Scientist: How does a binder cover a surface where greasy helical side chains lie among acidic and basic groups that prefer water? That is the problem at this site on a SPOR domain-containing protein from Pseudoxanthomonas, and the binder is a nanobody.

The target, possibly a single domain of the protein: MRREQKQVFLLHLGSRQSIGPDDLRVIWATACESGDVHVSRRVQQSSVDGTRPCYGLWVRRTFNRVAAEERLRAMLDARGYLFTLTPMPI

The starting nanobody: QLQLVESGGGLVQAGGSMRLSCAASGSISYYLMGWHRQAPGKQRELVAAIDGGFTMHDDSVKGRFTISRDNTKNTVYLQMNSLKVEDTAVYYCARWNPAAQDDSNYWGQGTQVTVSS

Modelled complex:
Amino acid sequence: MRREQKQVFLLHLGSRQSIGPDDLRVIWATACESGDVHVSRRVQQSSVDGTRPCYGLWVRRTFNRVAAEERLRAMLDARGYLFTLTPMPI
Amino acid sequence: QLQLVESGGGLVQAGGSMRLSCAASGSISYYLMGWHRQAPGKQRELVAAIDGGFTMHDDSVKGRFTISRDNTKNTVYLQMNSLKVEDTAVYYCARWNPAAQDDSNYWGQGTQVTVSS
């Protein structure tokens, strides 16, 4: 039985920063302790301030959301990213 | 420039064990390290990754494969137990650092693992 993927976070990076989707997938998989994850590149609708790079962070399985977020924040902070991480309803 | 050299691959019977090593020419202490594999005719897939004390193992290998590293030897390991024919692939070591002072990814040349039934 194939389970549906669910977006659990939206990640925005600082305006002069970017991560390749494949690189971000490795980071996200490590944060989730699972390879059953997906990263989607998002084009946020234009606003007065322009567009920012954003990415959907997806999982297919039940996971420890609090622990995954903590690891993800630590990994991004260690690499010098400026970011906002918006949780989606579970 | 960082070089990654894999070793430890070869021919093994199903159910057997094998340990891959990835020796780096420079520090790996603060980097995301990982193993990918590519079977003939398939896309390269992530197998395991390690960043500090955090590890990830793909669901297809969880419980059978274990990634580890020795920062004093600048070496990453992949212990592979209970090997299956579907584990046959070229295994690649990689270092990711997308945003630090050097955002280049580095890949080894790969080592062949062949699991026979």
């Amino acid at each position: 039985m194939r389970r549906e993927q669910k977006q659990v976070f939206l990640l925005h990076l600082g305006s002069r920063q970017s991560i390749g989707p494949d690189d971000l997938r490795v980071i996200w998989a490590t944060a989730c302790e699972s390879g059953d994850v997906h990263v989607s590149r998002r084009v946020q609708q234009s606003s007065v301030d322009g567009t920012r790079p954003c990415y959907g962070l997806w999982v297919r399985r039940t996971f420890n959301r609090v622990a995954a977020e903590e690891r993800l924040r630590a990994m991004l902070d260690a690499r010098g990213y400026l970011f906002t991480l918006t949780p989606m309803p579970i | 420039q960082l070089q990654l050299v894999e070793s430890g691959g070869g021919l093994v019977q199903a159910g057997g064990s094998m340990r891959l090593s990835c020796a780096a020419s420079g520090s790996i202490s603060y980097y995301l390290m990982g193993w990918h594999r590519q079977a003939p005719g398939k896309q390269r897939e992530l197998v395991a990754a390690i960043d500090g004390g955090f590890t990830m193992h793909d669901d297809s290998v969880k419980g059978r494969f274990t990634i580890s590293r020795d920062n004093t030897k600048n070496t990453v390991y992949l212990q592979m137990n209970s090997l299956k024919v579907e584990d046959t692939a070229v295994y690649y070591c990689a270092r990711w650092n997308p945003a630090a002072q050097d955002d280049s990814n580095y890949w080894g040349q790969g080592t062949q693992v062949t699991v026979s039934s």

Colleague: Every structure and every shift in binding here comes from computation, not measurement. Numbering runs sequentially along each chain, without an antibody scheme. Each candidate is compared with the reference, the best design so far.

At the start, the binder's Leu32 in CDR1 lies against target Val26, Ile27, Thr30 and Met75, and framework Leu46 also meets Val26. In CDR2, Asp51 forms a salt bridge with target Arg79, Phe54 rests on target Arg71, and Met56 covers the end of a helix. In CDR3, Trp96 and Asn105 hydrogen-bond to target Asp23.

Scientist: What does the replacement Ala100Pro do in the binder's CDR3?

Colleague: It scores far above the start and becomes the reference. Alanine only grazes target Arg79, whereas proline settles against target Gln17, Gly80 and Tyr81 and shares a main-chain hydrogen bond with Ser18. Binder Trp96 loses its hold on Asp23. The ring probably suits these target loops by adding compact nonpolar surface while stiffening CDR3.

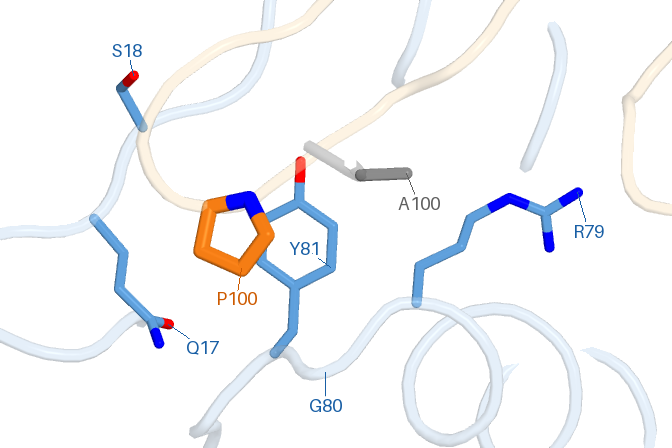
Ala100Pro, with the old binder laid onto the new pose, the old side chain gray, the new one orange, and target Gln17, Ser18, Arg79, Gly80 and Tyr81 blue. Only one of the repeated predictions is pictured each time, with dashes for its possible hydrogen bonds; a bond that most other predictions lack is treated as absent in the text.

Scientist: And Asn97Ser + Ala99Gly, in the same loop?

Colleague: This candidate scores above the reference, so both replacements carry forward. Asn97 has no lasting partner, and Ser97 just brushes target Arg79. Gly99 gives up alanine's backbone hydrogen bond to target Tyr81. Binder Pro98 also loses packing on target Ile27 and Arg79, and the bond to Ser18 goes. These contacts don't explain the gain.

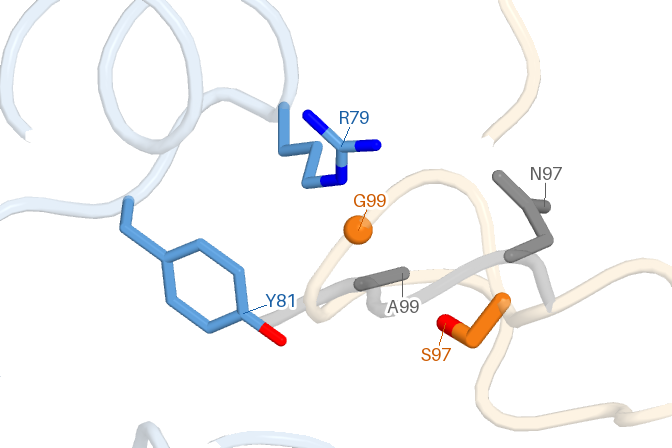
Asn97Ser + Ala99Gly beside target Arg79 and Tyr81.

Scientist: How does Asp51Phe + Pro100Val compare?

Colleague: It scores below the reference, which stays. Phe51 still touches target Met75 but cannot pair with Arg79. Val100 keeps proline's packing partners and adds a main-chain hydrogen bond to Arg79, which binder Leu32 and Ser97 now also reach. The missing salt bridge is a plausible cost, though so is a looser CDR3.

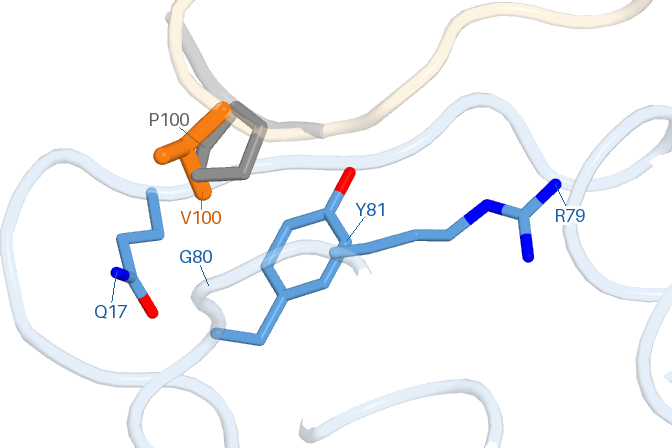
Pro100Val among target Gln17, Arg79, Gly80 and Tyr81.

Scientist: What about Leu32Pro + Pro100Leu?

Colleague: That pair scores far below the reference. Beforehand, Leu32 covers target Val26 and Ile27, and Pro100 sits against the target loops. Afterwards the nanobody cannot be placed reliably, so there are no new contacts to interpret. Proline, which lacks a backbone NH, might distort the end of CDR1, but either replacement could be responsible.

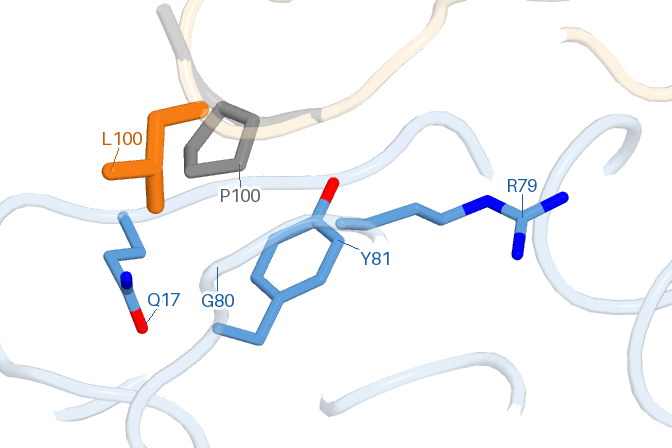
Pro100Leu, with target Gln17, Arg79, Gly80 and Tyr81.

Scientist: Suppose the candidate is Tyr30Gly + Trp96Tyr, in CDR1 and CDR3.

Colleague: It scores above the reference and takes its place. Binder Tyr30 makes no persistent contact, and glycine there only skims target Arg79. Tyr96 lies on target Val26 as tryptophan does, so a smaller aromatic ring seems sufficient. The contacts offer no clear reason for the gain, and neither replacement can be credited alone.

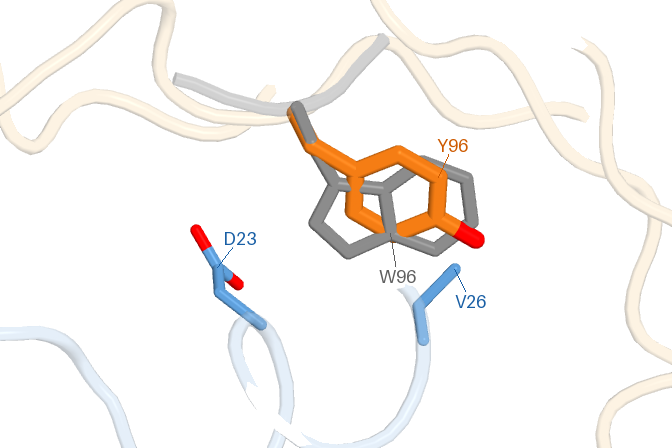
Trp96Tyr near target Asp23 and Val26.

Scientist: What comes of Asp51Trp + Pro98Trp?

Colleague: The candidate scores below the reference. Trp51 spreads over target Ala74, Met75 and Ala78, but the salt bridge goes, and binder Phe54 loses its contact with Ala74 and Met75. Where Pro98 hardly reaches the target, Trp98 meets Ile27, Met75 and Arg79 and makes a backbone hydrogen bond to Tyr81. The added packing apparently fails to repay what is lost.

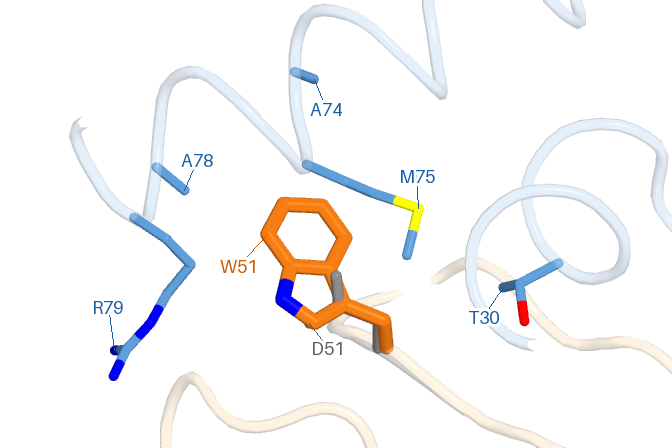
Asp51Trp, with target Thr30, Ala74, Met75, Ala78 and Arg79.

Scientist: And Asp51Glu by itself?

Colleague: It scores about level with the reference, so aspartate stays. Glutamate is one methylene longer, yet keeps both the packing on target Met75 and the salt bridge with Arg79. Set beside the aromatic candidates, this suggests that charge matters more here than exact length.

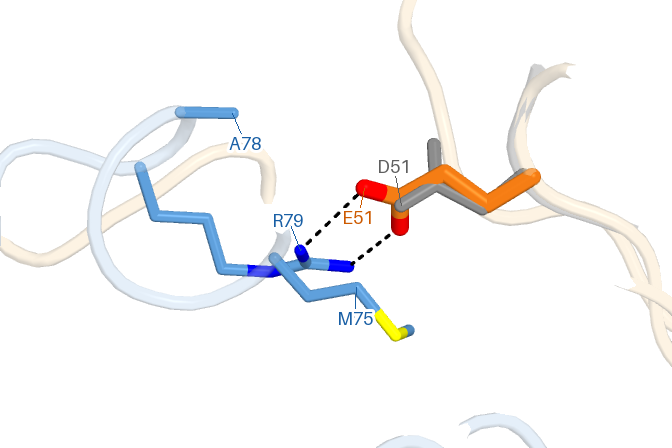
Asp51Glu beside target Met75, Ala78 and Arg79.

Scientist: Further along CDR2, what does Met56Glu do?

Colleague: It scores far below the reference. Methionine lies across target Ala29, Thr30, Glu33 and Ser34. With glutamate, the nanobody is modelled in a different pose, where residue 56 meets target Pro89. A carboxylate would be costly to bury in the original spot and would face Glu33's like charge, which probably explains the move. This time the loss belongs to a single replacement.

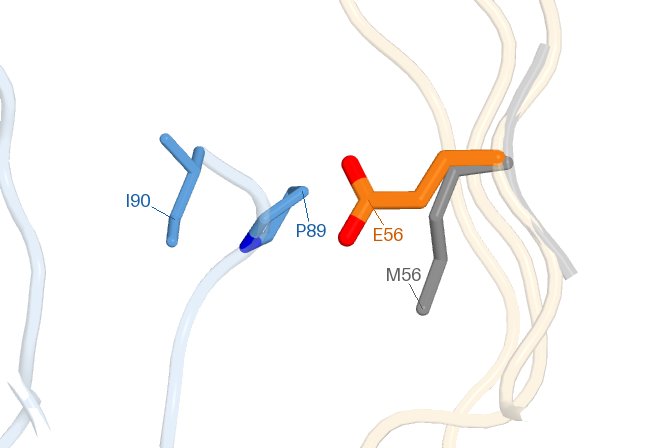
Met56Glu, with the old binder laid onto the new pose, near target Pro89 and Ile90.

Scientist: How does Ala49Tyr + Phe54Asp fare, also in CDR2?

Colleague: This too scores far below the reference. Ala49 lightly touches target Val26 and Thr30, while Phe54 covers target Arg71, Ala74 and Met75. The candidate sits differently, with Tyr49 on target Pro89 and Asp54 without a stable partner. Tyrosine may crowd the original interface, aspartate may leave its nonpolar patch uncovered, or both.

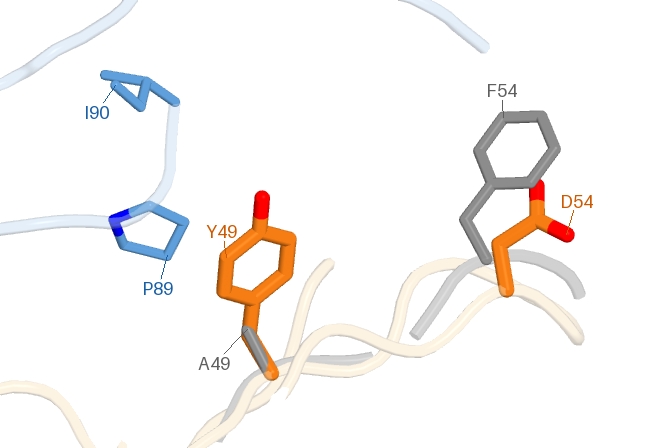
Ala49Tyr + Phe54Asp, with the old binder laid onto the new pose, and target Pro89 and Ile90.

Scientist: Back in CDR3, what about Pro98Asp?

Colleague: It scores much the same as the reference and isn't kept. Proline's faint touch on target Arg79 becomes a salt bridge, and binder Ser97 gains a hydrogen bond to target Asp23. The cost of stripping water from these polar groups may cancel what they earn by pairing.

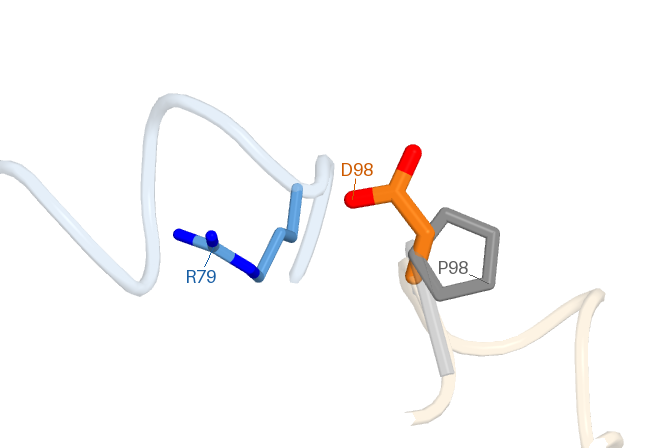
Pro98Asp next to target Arg79.

Scientist: And Tyr31Arg + Phe54Glu?

Colleague: Together they score below the reference. In CDR1, Tyr31 only brushes target Arg79, and arginine there finds no regular partner. Glu54 still lies against target Arg71, but leaves Ala74 and Met75 and brings its charge close to target Glu33. Both candidates with an acid at 54 lose, which hints that the ring matters, although neither isolates it.

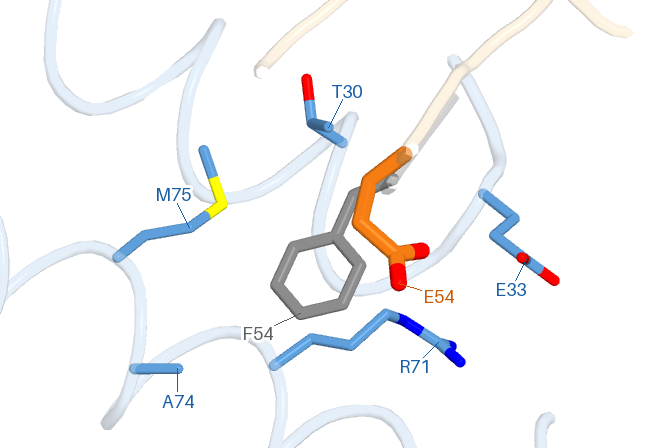
Phe54Glu among target Thr30, Glu33, Arg71, Ala74 and Met75.

Scientist: What happens with Phe54Tyr?

Colleague: It scores on a par with the reference, which keeps phenylalanine. Either ring covers target Arg71, Ala74 and Met75. The flat aromatic face seems to do the work, with the hydroxyl tolerated but adding little.

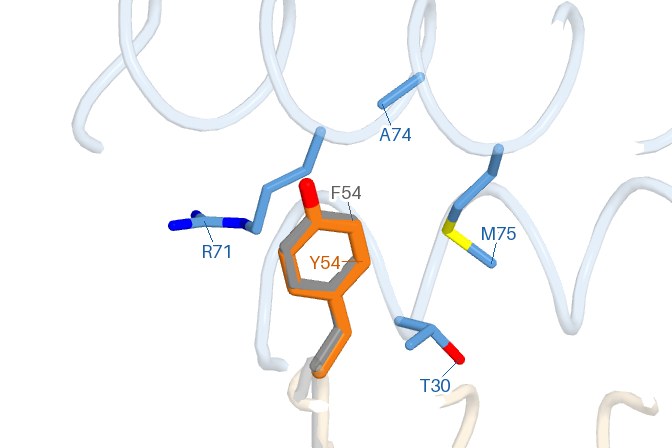
Phe54Tyr, with target Thr30, Arg71, Ala74 and Met75.

Scientist: Where does Gln101Tyr, in CDR3, come out?

Colleague: It scores about even with the reference and isn't carried forward. Glutamine has no consistent contact, whereas tyrosine both rests on and hydrogen-bonds to target Gln17. Binder Ser97 adds a backbone hydrogen bond to target Asp23. Extra contacts evidently need not strengthen predicted binding.

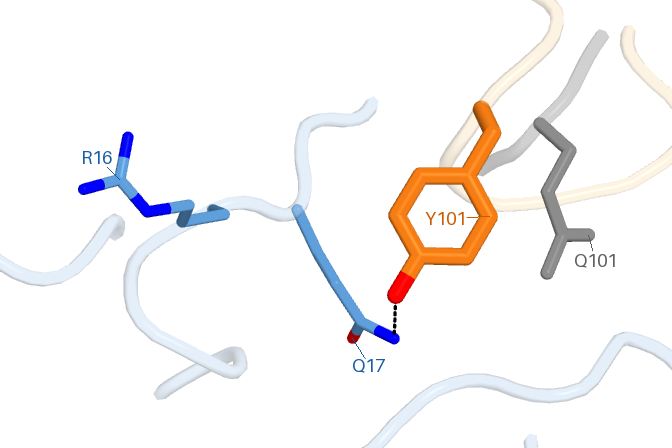
Gln101Tyr near target Arg16 and Gln17.

Scientist: Take Pro98Leu + Asn105Phe, both in CDR3.

Colleague: That scores below the reference. Leu98 packs against target Ile27 and Arg79, more than proline manages, and binder Ser97 gains a hydrogen bond to target Asp23. Phe105, however, loses asparagine's hydrogen bond to Asp23 and scarcely touches it. Offering a carboxylate a nonpolar ring in place of a donor is a likely cost, though leucine's share is unknown.

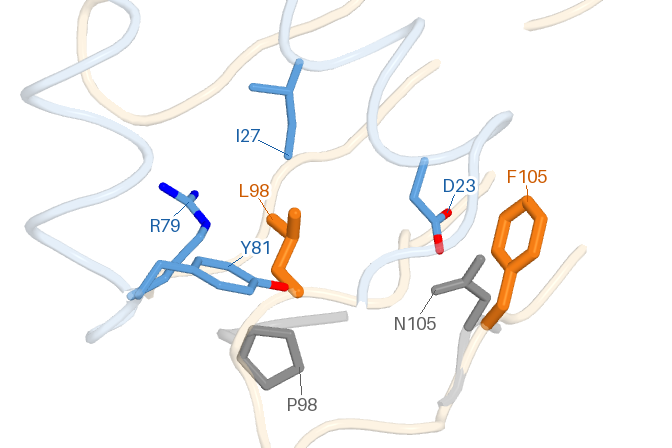
Pro98Leu + Asn105Phe, with target Asp23, Ile27, Arg79 and Tyr81.

Scientist: What of His57Tyr + Pro100Asp?

Colleague: The pair scores below the reference. In CDR2, histidine and tyrosine alike only skim the target loop around Ser34 and Gly35. Asp100 loses proline's packing on target Gln17, Gly80 and Tyr81. Binder Leu32 also slips off target Met75, and Met56 off target Ser34. The lost packing at 100 looks the likelier cause, since aspartate would tend to stay in water.

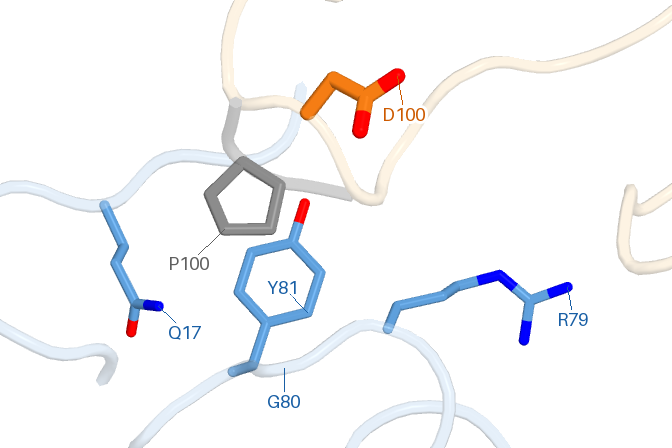
Pro100Asp, with target Gln17, Arg79, Gly80 and Tyr81.

Scientist: In CDR1, how does Gly30Asp + Leu32Gly do?

Colleague: It scores roughly level, and the reference stands. Asp30 loses glycine's glancing contact with target Arg79. Gly32 gives up leucine's packing on target Val26, Ile27 and Met75 and merely grazes Arg79. The contacts don't explain why that costs so little. Leu32 may matter less than it appears to, or Asp30 may compensate.

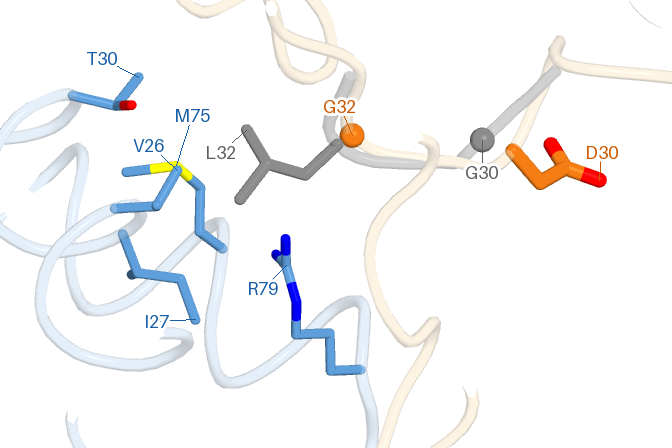
Gly30Asp + Leu32Gly, with target Val26, Ile27, Thr30, Met75 and Arg79.

Scientist: And Thr55Leu + Asn105Gln?

Colleague: This candidate scores alongside the reference without displacing it. In CDR2, either residue at 55 only just reaches target Thr30 and Glu33. Gln105 preserves the hydrogen bond to target Asp23 and adds some packing, while binder Ser97 gains a backbone bond to the same residue. Either amide appears to serve.

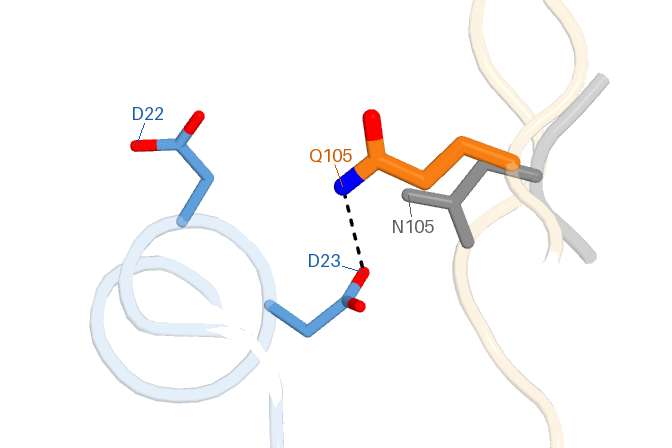
Asn105Gln beside target Asp22 and Asp23.

Scientist: What does Pro98Gly give?

Colleague: It scores about the same as the reference, so proline remains. Both residues make only passing contact with target Arg79, and binder Ser97 again picks up a backbone hydrogen bond to target Asp23. Proline's rigidity seems dispensable at this position.

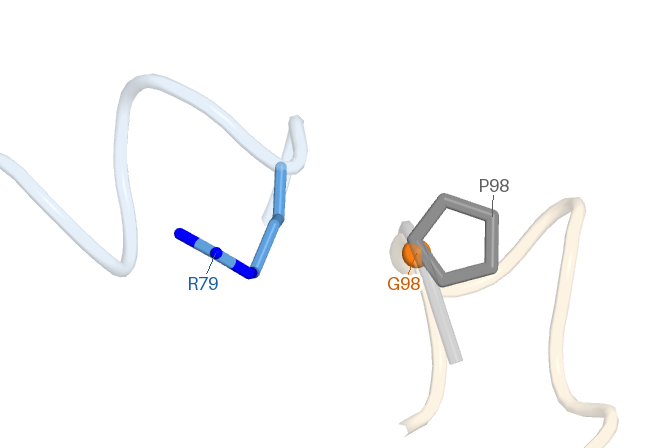
Pro98Gly near target Arg79.

Scientist: Which design comes out best overall?

Colleague: The one carrying Tyr30Gly + Trp96Tyr + Asn97Ser + Ala99Gly + Ala100Pro. It scores far above the start and its interface is modelled with confidence, though whether it really binds is unknown.

Its sequence: QLQLVESGGGLVQAGGSMRLSCAASGSISGYLMGWHRQAPGKQRELVAAIDGGFTMHDDSVKGRFTISRDNTKNTVYLQMNSLKVEDTAVYYCARYSPGPQDDSNYWGQGTQVTVSS

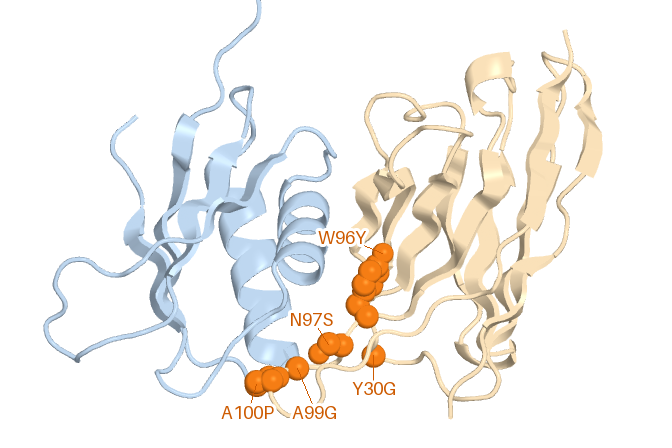
The whole final complex, with the target pale blue, the binder pale orange and the side chains that differ from the start as orange spheres.

Scientist: So what does this target want from a binder?

Colleague: The predictions most clearly favor proline at binder position 100, against target Gln17, Gly80 and Tyr81, and methionine rather than an acid at 56, over target Ala29, Thr30, Glu33 and Ser34. Single replacements support both.

With less certainty, because the losses come from paired replacements, they favor aspartate or glutamate at 51 for target Arg79, phenylalanine or tyrosine at 54 for target Arg71, Ala74 and Met75, and an amide at 105 for target Asp23. Binder Leu32, Leu46 and Tyr96 cover target Val26, although Leu32 may be expendable. Binder positions 98 and 101 accept some variation, but extra contacts there bring no predicted gain.

The predictions argue against acids at binder positions 54, 56 and 100 and against trading the charge at 51 for aromatic bulk. They also suggest caution with proline at 32 or a large ring at 49. What they favor is well-fitted nonpolar packing on the target's helices and loops, with an acid kept for Arg79 and a hydrogen-bond donor for Asp23.